Mutating a nanobody against an IPExxxVDY family protein

The starting design is a 122-residue nanobody that sits against a helix, a loop and a strand of its target, an IPExxxVDY family protein from Flavobacteriaceae. All structures and binding outcomes here are computed predictions, with none measured in a laboratory.

Target sequence: MAAIYKINEDFYDESFIVIALHTTLEDYALVYGLNDTIKARFVRARKNFNLAENKSFPFFEWDDQFHDMYWVLVSNHSSEQQQILNNDLFQNEATYTKPRLIPEYKDVDYLLKIETDKEFDTSKLIKNILMLPRVMAAYEISTDKLKSKNNLIF

Starting design: EVKLVESGGGLVQPGGSLRLSCAASGFTVSKGLTAWYRQTPGKQRDLVADIKSSGSTNYGDSVKGRFTISRDNTKNTVYLQMNSLKPEDTAVYYCTAIYEVNRGLNIWLKSWGQGTQVTVSS

The predicted pose of the binder on its target:
């Protein structure tokens, strides 16, 4: 029974659209801009997405029941820093870094995940997001080739 | 590399007119989105007008009926005709372009010009 249940779950569509965003905006300001520009209703999740110890990622969500879509805006930067020690006598030379949710896209600031079963015009969405002055780049990430895809399954 | 050069700013009296130009290179204005924003010191850049690849236009509420965005595809240039200028239109005006890189990959970037000053004062 468990094997049959897992096989049935493997048949469920896990595909989703991922859009990378490059912006200097803090998460609340980006959400305000998105809610205004694309008429979204993102709200801050009560808890961060916790991938592992010291890998906690702030996120916002929008359950668009009218269009049967579920949206997540998640920071690609952990809310916590990791100290990288130089493995020697120079403790004062410690380097601090923020782990990435999607490490192969380390310079991406935010990821916009969209779960839908309908055809969706991502180019129109991307152009609307880029109307926010401090959003400088946006693009769709191909999830088929995304090594860290499982980090986006909430 | 996309380059945007604004021109046509200056000092004008209230009620006057100016025409701003944004000459583009590295980007074809008919294949993307071009917009004018303006910024006063200490404030965020506000949308003034945009023109889409389709030719469809949009305007900020404070400038509707007074400003007109247009483009000349042969000169690869976007214009902002500003009429009935008011002191509150005083700002640095920036041209921006939203364009696709590596056609078909759905990768979009935004580039800004350096801005042109418009001052409306008697």

Numbering runs sequentially along each chain, without an antibody scheme. The binder's third variable loop, CDR3, pairs backbone to backbone with the target strand M136 to E140. Binder side chains also gather around target M131, at the end of the helix, and P133, in the connecting loop. Each variant is made from and compared with the incumbent, the best design so far, and every mutation is in the binder.

1. Q: Would the variant with G to A at position 104 be predicted to bind less well than the incumbent? A: Yes, far less well. G104, in CDR3, has no steady contact with the target, yet with alanine the binder cannot be placed reliably. Contacts do not explain this; glycine may permit a backbone turn that alanine strains. The starting design stays.

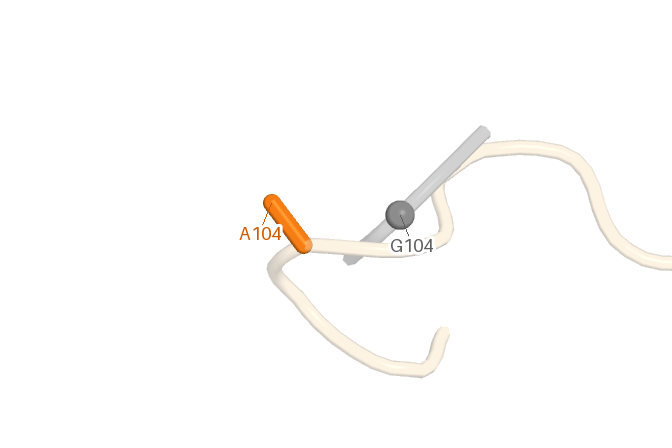
G to A at position 104, with no target residue near enough to draw; close-ups show old side chains gray, new ones orange and target residues blue. Each close-up shows one of several predicted models, with close polar atoms joined by dashes; only those that persist from model to model count as bonds in the text.

2. Q: Is predicted binding preserved, improved, or reduced following L to R at position 33? A: Improved. In the first variable loop, CDR1, leucine touches only target M131. Arginine keeps that contact, lies against target K127 and hydrogen bonds to N128. Its hydrocarbon stem probably stands in for leucine while its polar tip reaches a new partner on the helix. This variant becomes the incumbent.

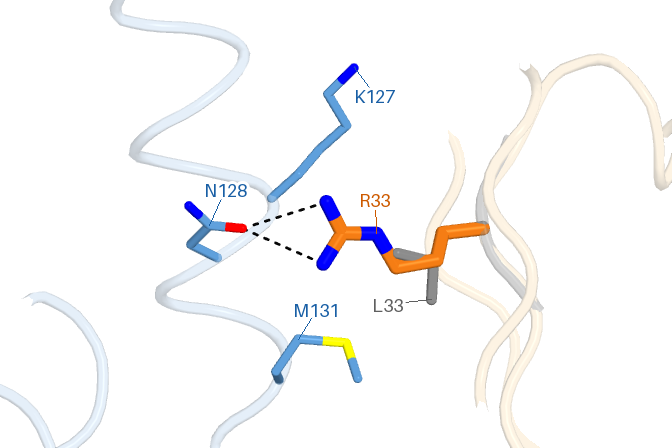
L to R at position 33, with target K127, N128 and M131.

3. Q: Evaluate L to Y at position 109: is the predicted binder better, worse, or equivalent? A: Worse. Both side chains rest against target A137 from CDR3, so the contacts offer no clear cause. The larger, more rigid ring may fit less comfortably, and it finds no additional partner. L109 stays.

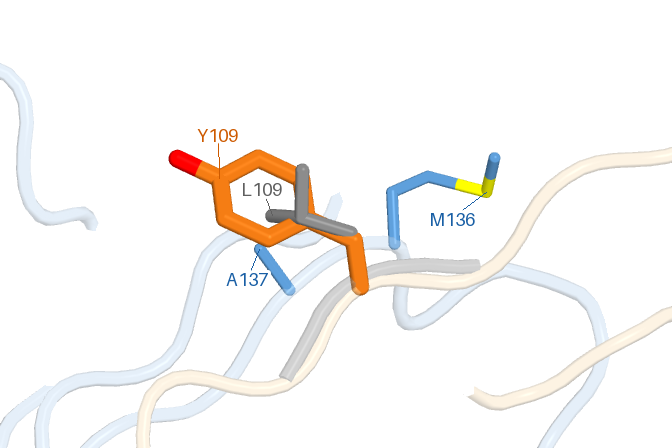
L to Y at position 109, with target M136 and A137.

4. Q: Is predicted binding lost with A to S at position 35? A: Yes, it declines sharply. This CDR1 residue only grazes target M131 in either form. Elsewhere, however, binder R33 loses its contact with target K127 and its hydrogen bond to N128, and binder R45 leaves target P133. The added hydroxyl may unsettle the packing that positions these side chains. A35 is kept.

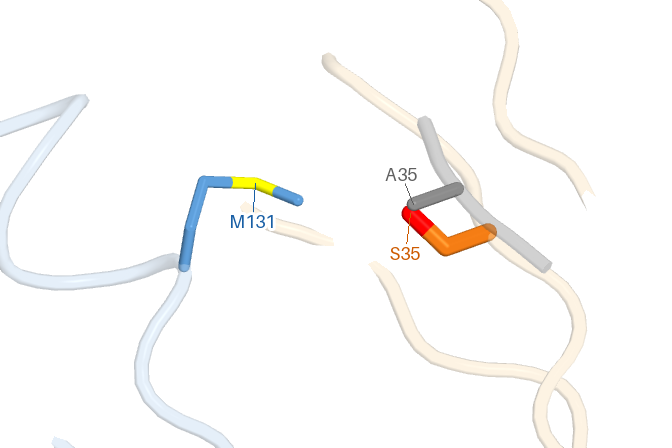
A to S at position 35, with target M131.

5. Q: Would the variant with N to D at position 106 be expected to bind less well than the incumbent? A: Yes, by a wide margin. N106, in CDR3, hydrogen bonds to target T122 and E140 and touches S123. With aspartate, no dependable arrangement of the complex emerges. Aspartate has nearly the same shape, but its charged side chain cannot donate a hydrogen bond and probably repels E140. The incumbent stands.

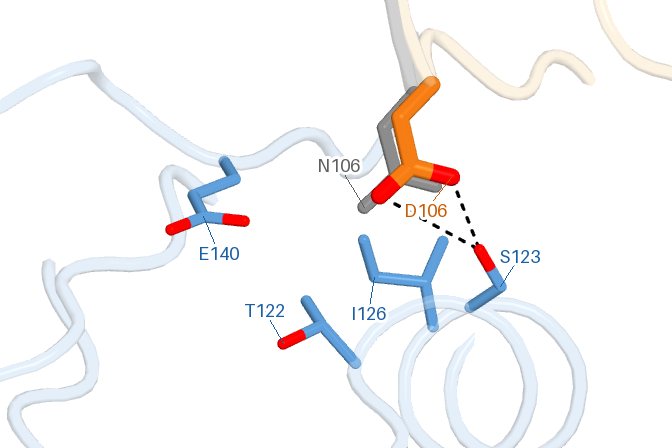
N to D at position 106, with target T122, S123, I126 and E140.

6. Q: Is modelled binding preserved, improved, or reduced following R to Y at position 33? A: Greatly reduced. Tyrosine still meets target M131 but gives up K127 and N128. The binder's framework suffers too: Y37 loses its hydrogen bond to the target M131 backbone, L47 loses contact with that methionine, and R45 with target P133. A stiff ring may displace this face of the binder where flexible leucine and arginine adapt. R33 remains.

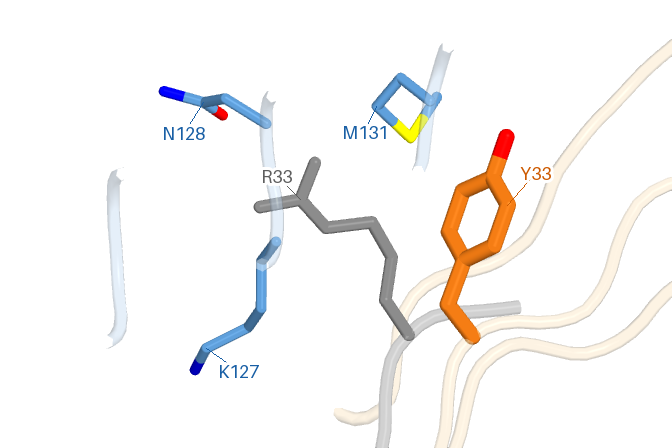
R to Y at position 33, with target K127, N128 and M131.

7. Q: Evaluate I to L at position 107: is the predicted binder better, worse, or equivalent? A: Far worse. Either CDR3 side chain lies against target Y139, but with leucine, binder N106 loses its hydrogen bond to target T122, and binder K110 and W112 lose their packing against target M136. Isoleucine branches next to the backbone and favors an extended strand, so moving the branch may loosen this stretch. The mutation is dropped.

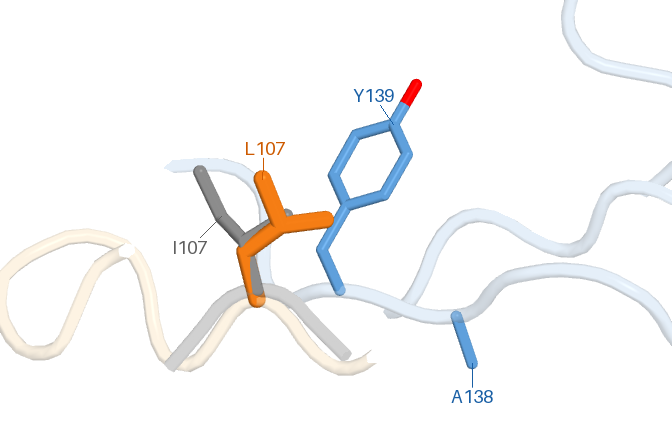
I to L at position 107, with target A138 and Y139.

8. Q: Is predicted binding lost with I to Y at position 107? A: No, it improves. Tyrosine keeps the contact with target Y139, and binder N106 recovers a backbone hydrogen bond with target E140 that the starting design also has. Like isoleucine, tyrosine favors strands more than leucine does, and its ring may make a broader partner for Y139. This variant, carrying R33 and Y107, becomes the incumbent.

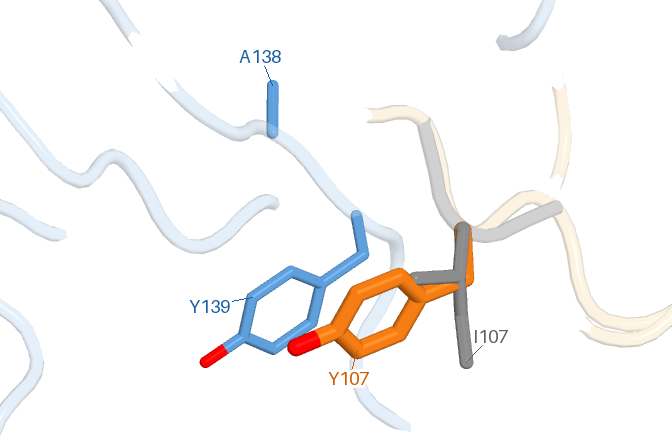
I to Y at position 107, with target A138 and Y139.

9. Q: Would the variant with W to E at position 108 be predicted to bind less well than the incumbent? A: Yes, much less well. This CDR3 tryptophan nestles against I126, K127 and L130 of the target helix while its backbone pairs with target A138. With glutamate, the binder's placement becomes uncertain. A smaller, charged side chain presumably cannot cover this largely nonpolar patch, even with a lysine nearby. W108 stays.

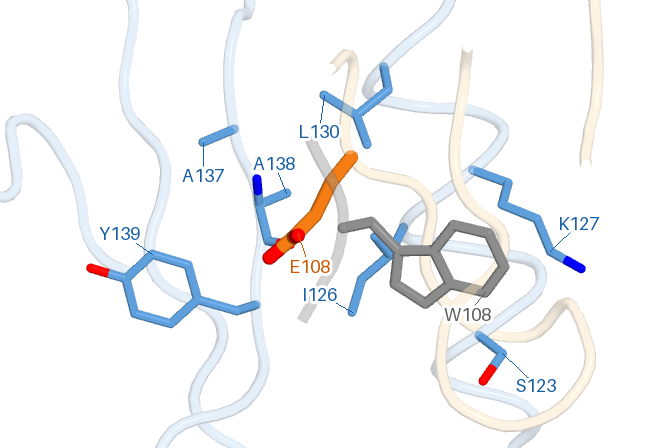
W to E at position 108, laid onto the earlier design's pose, with target residues including I126, K127, L130 and A138.

10. Q: Is computed binding preserved, improved, or reduced following K to T at position 110? A: Severely reduced. K110, in CDR3, hydrogen bonds to the backbones of target L130, L132, P133 and V135, rests against L130 and P133, and pairs its own backbone with M136. The threonine variant yields no trustworthy placement. Backbone carbonyls exposed at a helix end welcome a positive charge, and threonine is neutral and probably too short to reach them. K110 is kept.

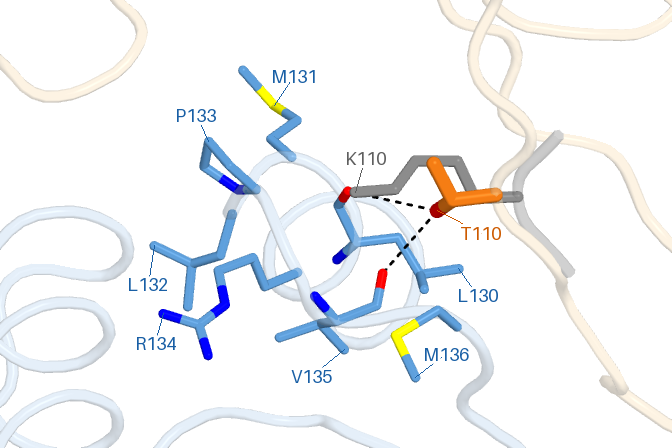
K to T at position 110, with target L130 through M136.

11. Q: Evaluate N to G at position 106: is the predicted binder better, worse, or equivalent? A: Far worse. Glycine merely brushes target A138, Y139 and E140. Asparagine's hydrogen bonds to T122 and E140 disappear, along with its S123 contact and its backbone pairing with E140. Since glycine could in principle keep that pairing, the asparagine side chain seems to help hold the backbone in place. The incumbent stands.

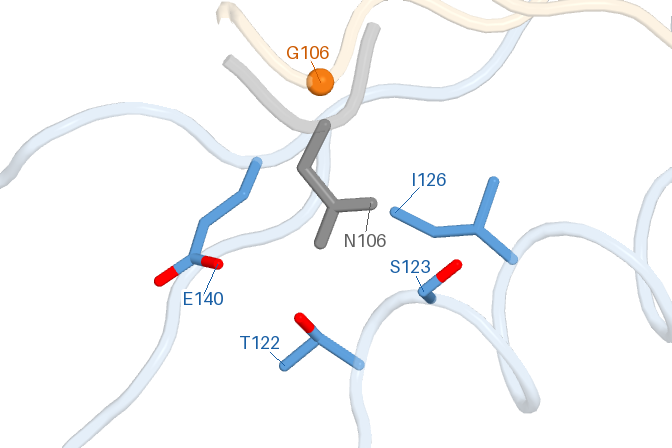
N to G at position 106, with target T122, S123, I126 and E140.

12. Q: Is predicted binding lost with K to M at position 110? A: Yes, it falls steeply. The binder can no longer be positioned with confidence. Methionine approaches lysine in length and flexibility but has no ammonium group to bond with the backbone of the target loop. A long side chain alone therefore appears insufficient, which points to lysine's charged tip. K110 remains.

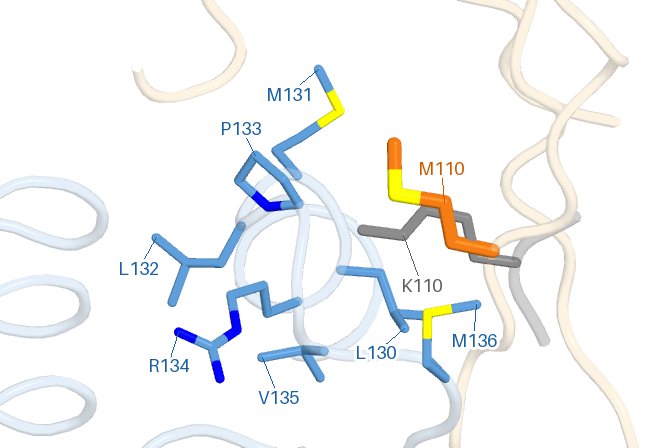
K to M at position 110, laid onto the earlier design's pose, with target L130 through M136.

13. Q: Would the variant with N to R at position 106 be expected to bind less well than the incumbent? A: Yes, far less well. Where asparagine bridges target T122 and E140, arginine gives no reliable complex. Its charge could attract E140, but it is probably too long to make the same close hydrogen bonds. N106 stays.

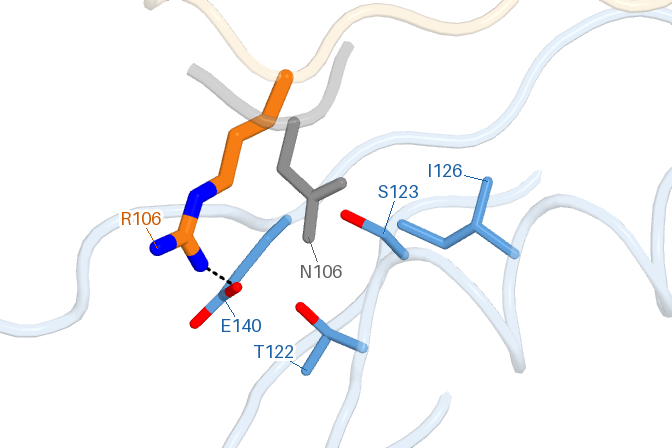
N to R at position 106, with target T122, S123, I126 and E140.

14. Q: Is modelled binding preserved, improved, or reduced following N to L at position 106? A: Greatly reduced, and how the variant sits is uncertain. Leucine is close to asparagine in size, but its side chain cannot hydrogen bond to target T122 or E140. Together with aspartate, glycine and arginine, it suggests that this site prefers something compact, neutral and polar. The mutation is dropped.

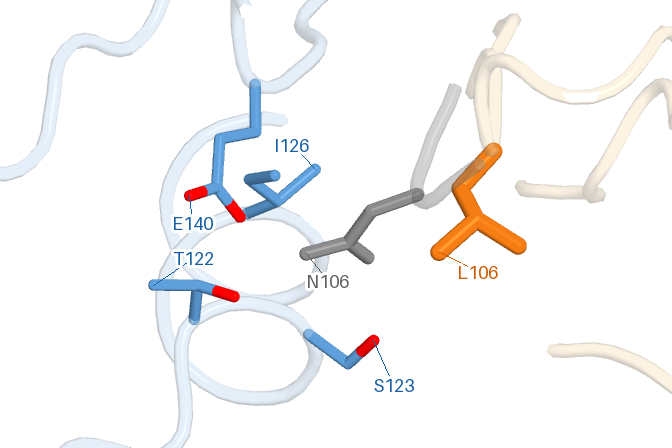
N to L at position 106, with target T122, S123, I126 and E140.

15. Q: Evaluate L to Y at position 109, now alongside Y107: is the predicted binder better, worse, or equivalent? A: Far worse. Tyrosine again touches target A137 just as leucine does, so contacts leave the loss unexplained. Side chains two positions apart on a strand point the same way, so crowding with binder Y107 might account for the larger penalty this time. L109 is kept.

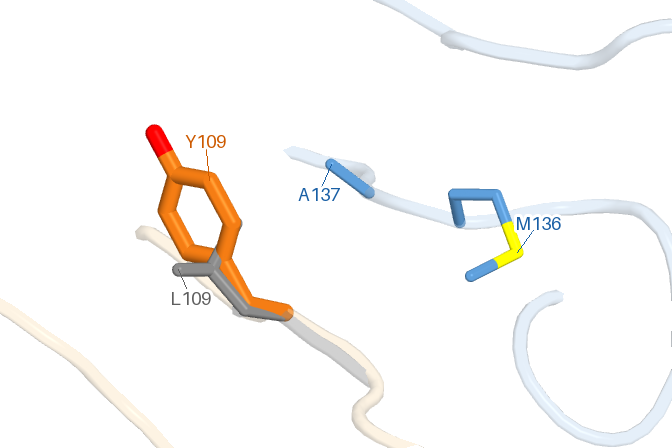
L to Y at position 109, with target M136 and A137.

The best design overall carries L to R at position 33 and I to Y at position 107. It is predicted to bind better than the starting design, and its interface is modelled with confidence.

Final design: EVKLVESGGGLVQPGGSLRLSCAASGFTVSKGRTAWYRQTPGKQRDLVADIKSSGSTNYGDSVKGRFTISRDNTKNTVYLQMNSLKPEDTAVYYCTAIYEVNRGLNYWLKSWGQGTQVTVSS

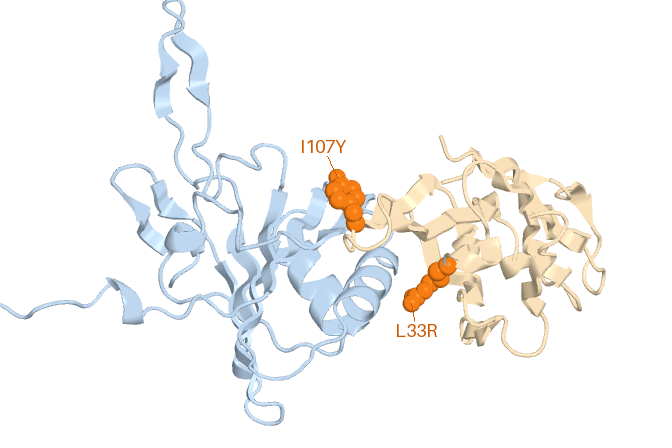
The whole final complex, with the target pale blue, the binder pale orange and the side chains that differ from the start as orange spheres.

What does this target want from a binder? The predictions favor a CDR3 that pairs with the target strand and holds three anchors: a small neutral amide at position 106 for target T122 and E140, a large aromatic at 108 for the helix's nonpolar face, and lysine at 110 for the backbone around the helix end. Between these they favor tyrosine at 107 against target Y139 and leucine at 109 against A137. Arginine at 33 covers target M131 while reaching N128. Binder Y37, R45, L47, D50, I98 and W112 complete the contacts around target M131 and P133, though no variant tests them.

The predictions argue against replacing the anchors or placing tyrosine at 33 or 109. They also disfavor seemingly mild mutations, namely alanine at 104, serine at 35 and leucine at 107, probably because these positions help set up contacts that other binder residues make.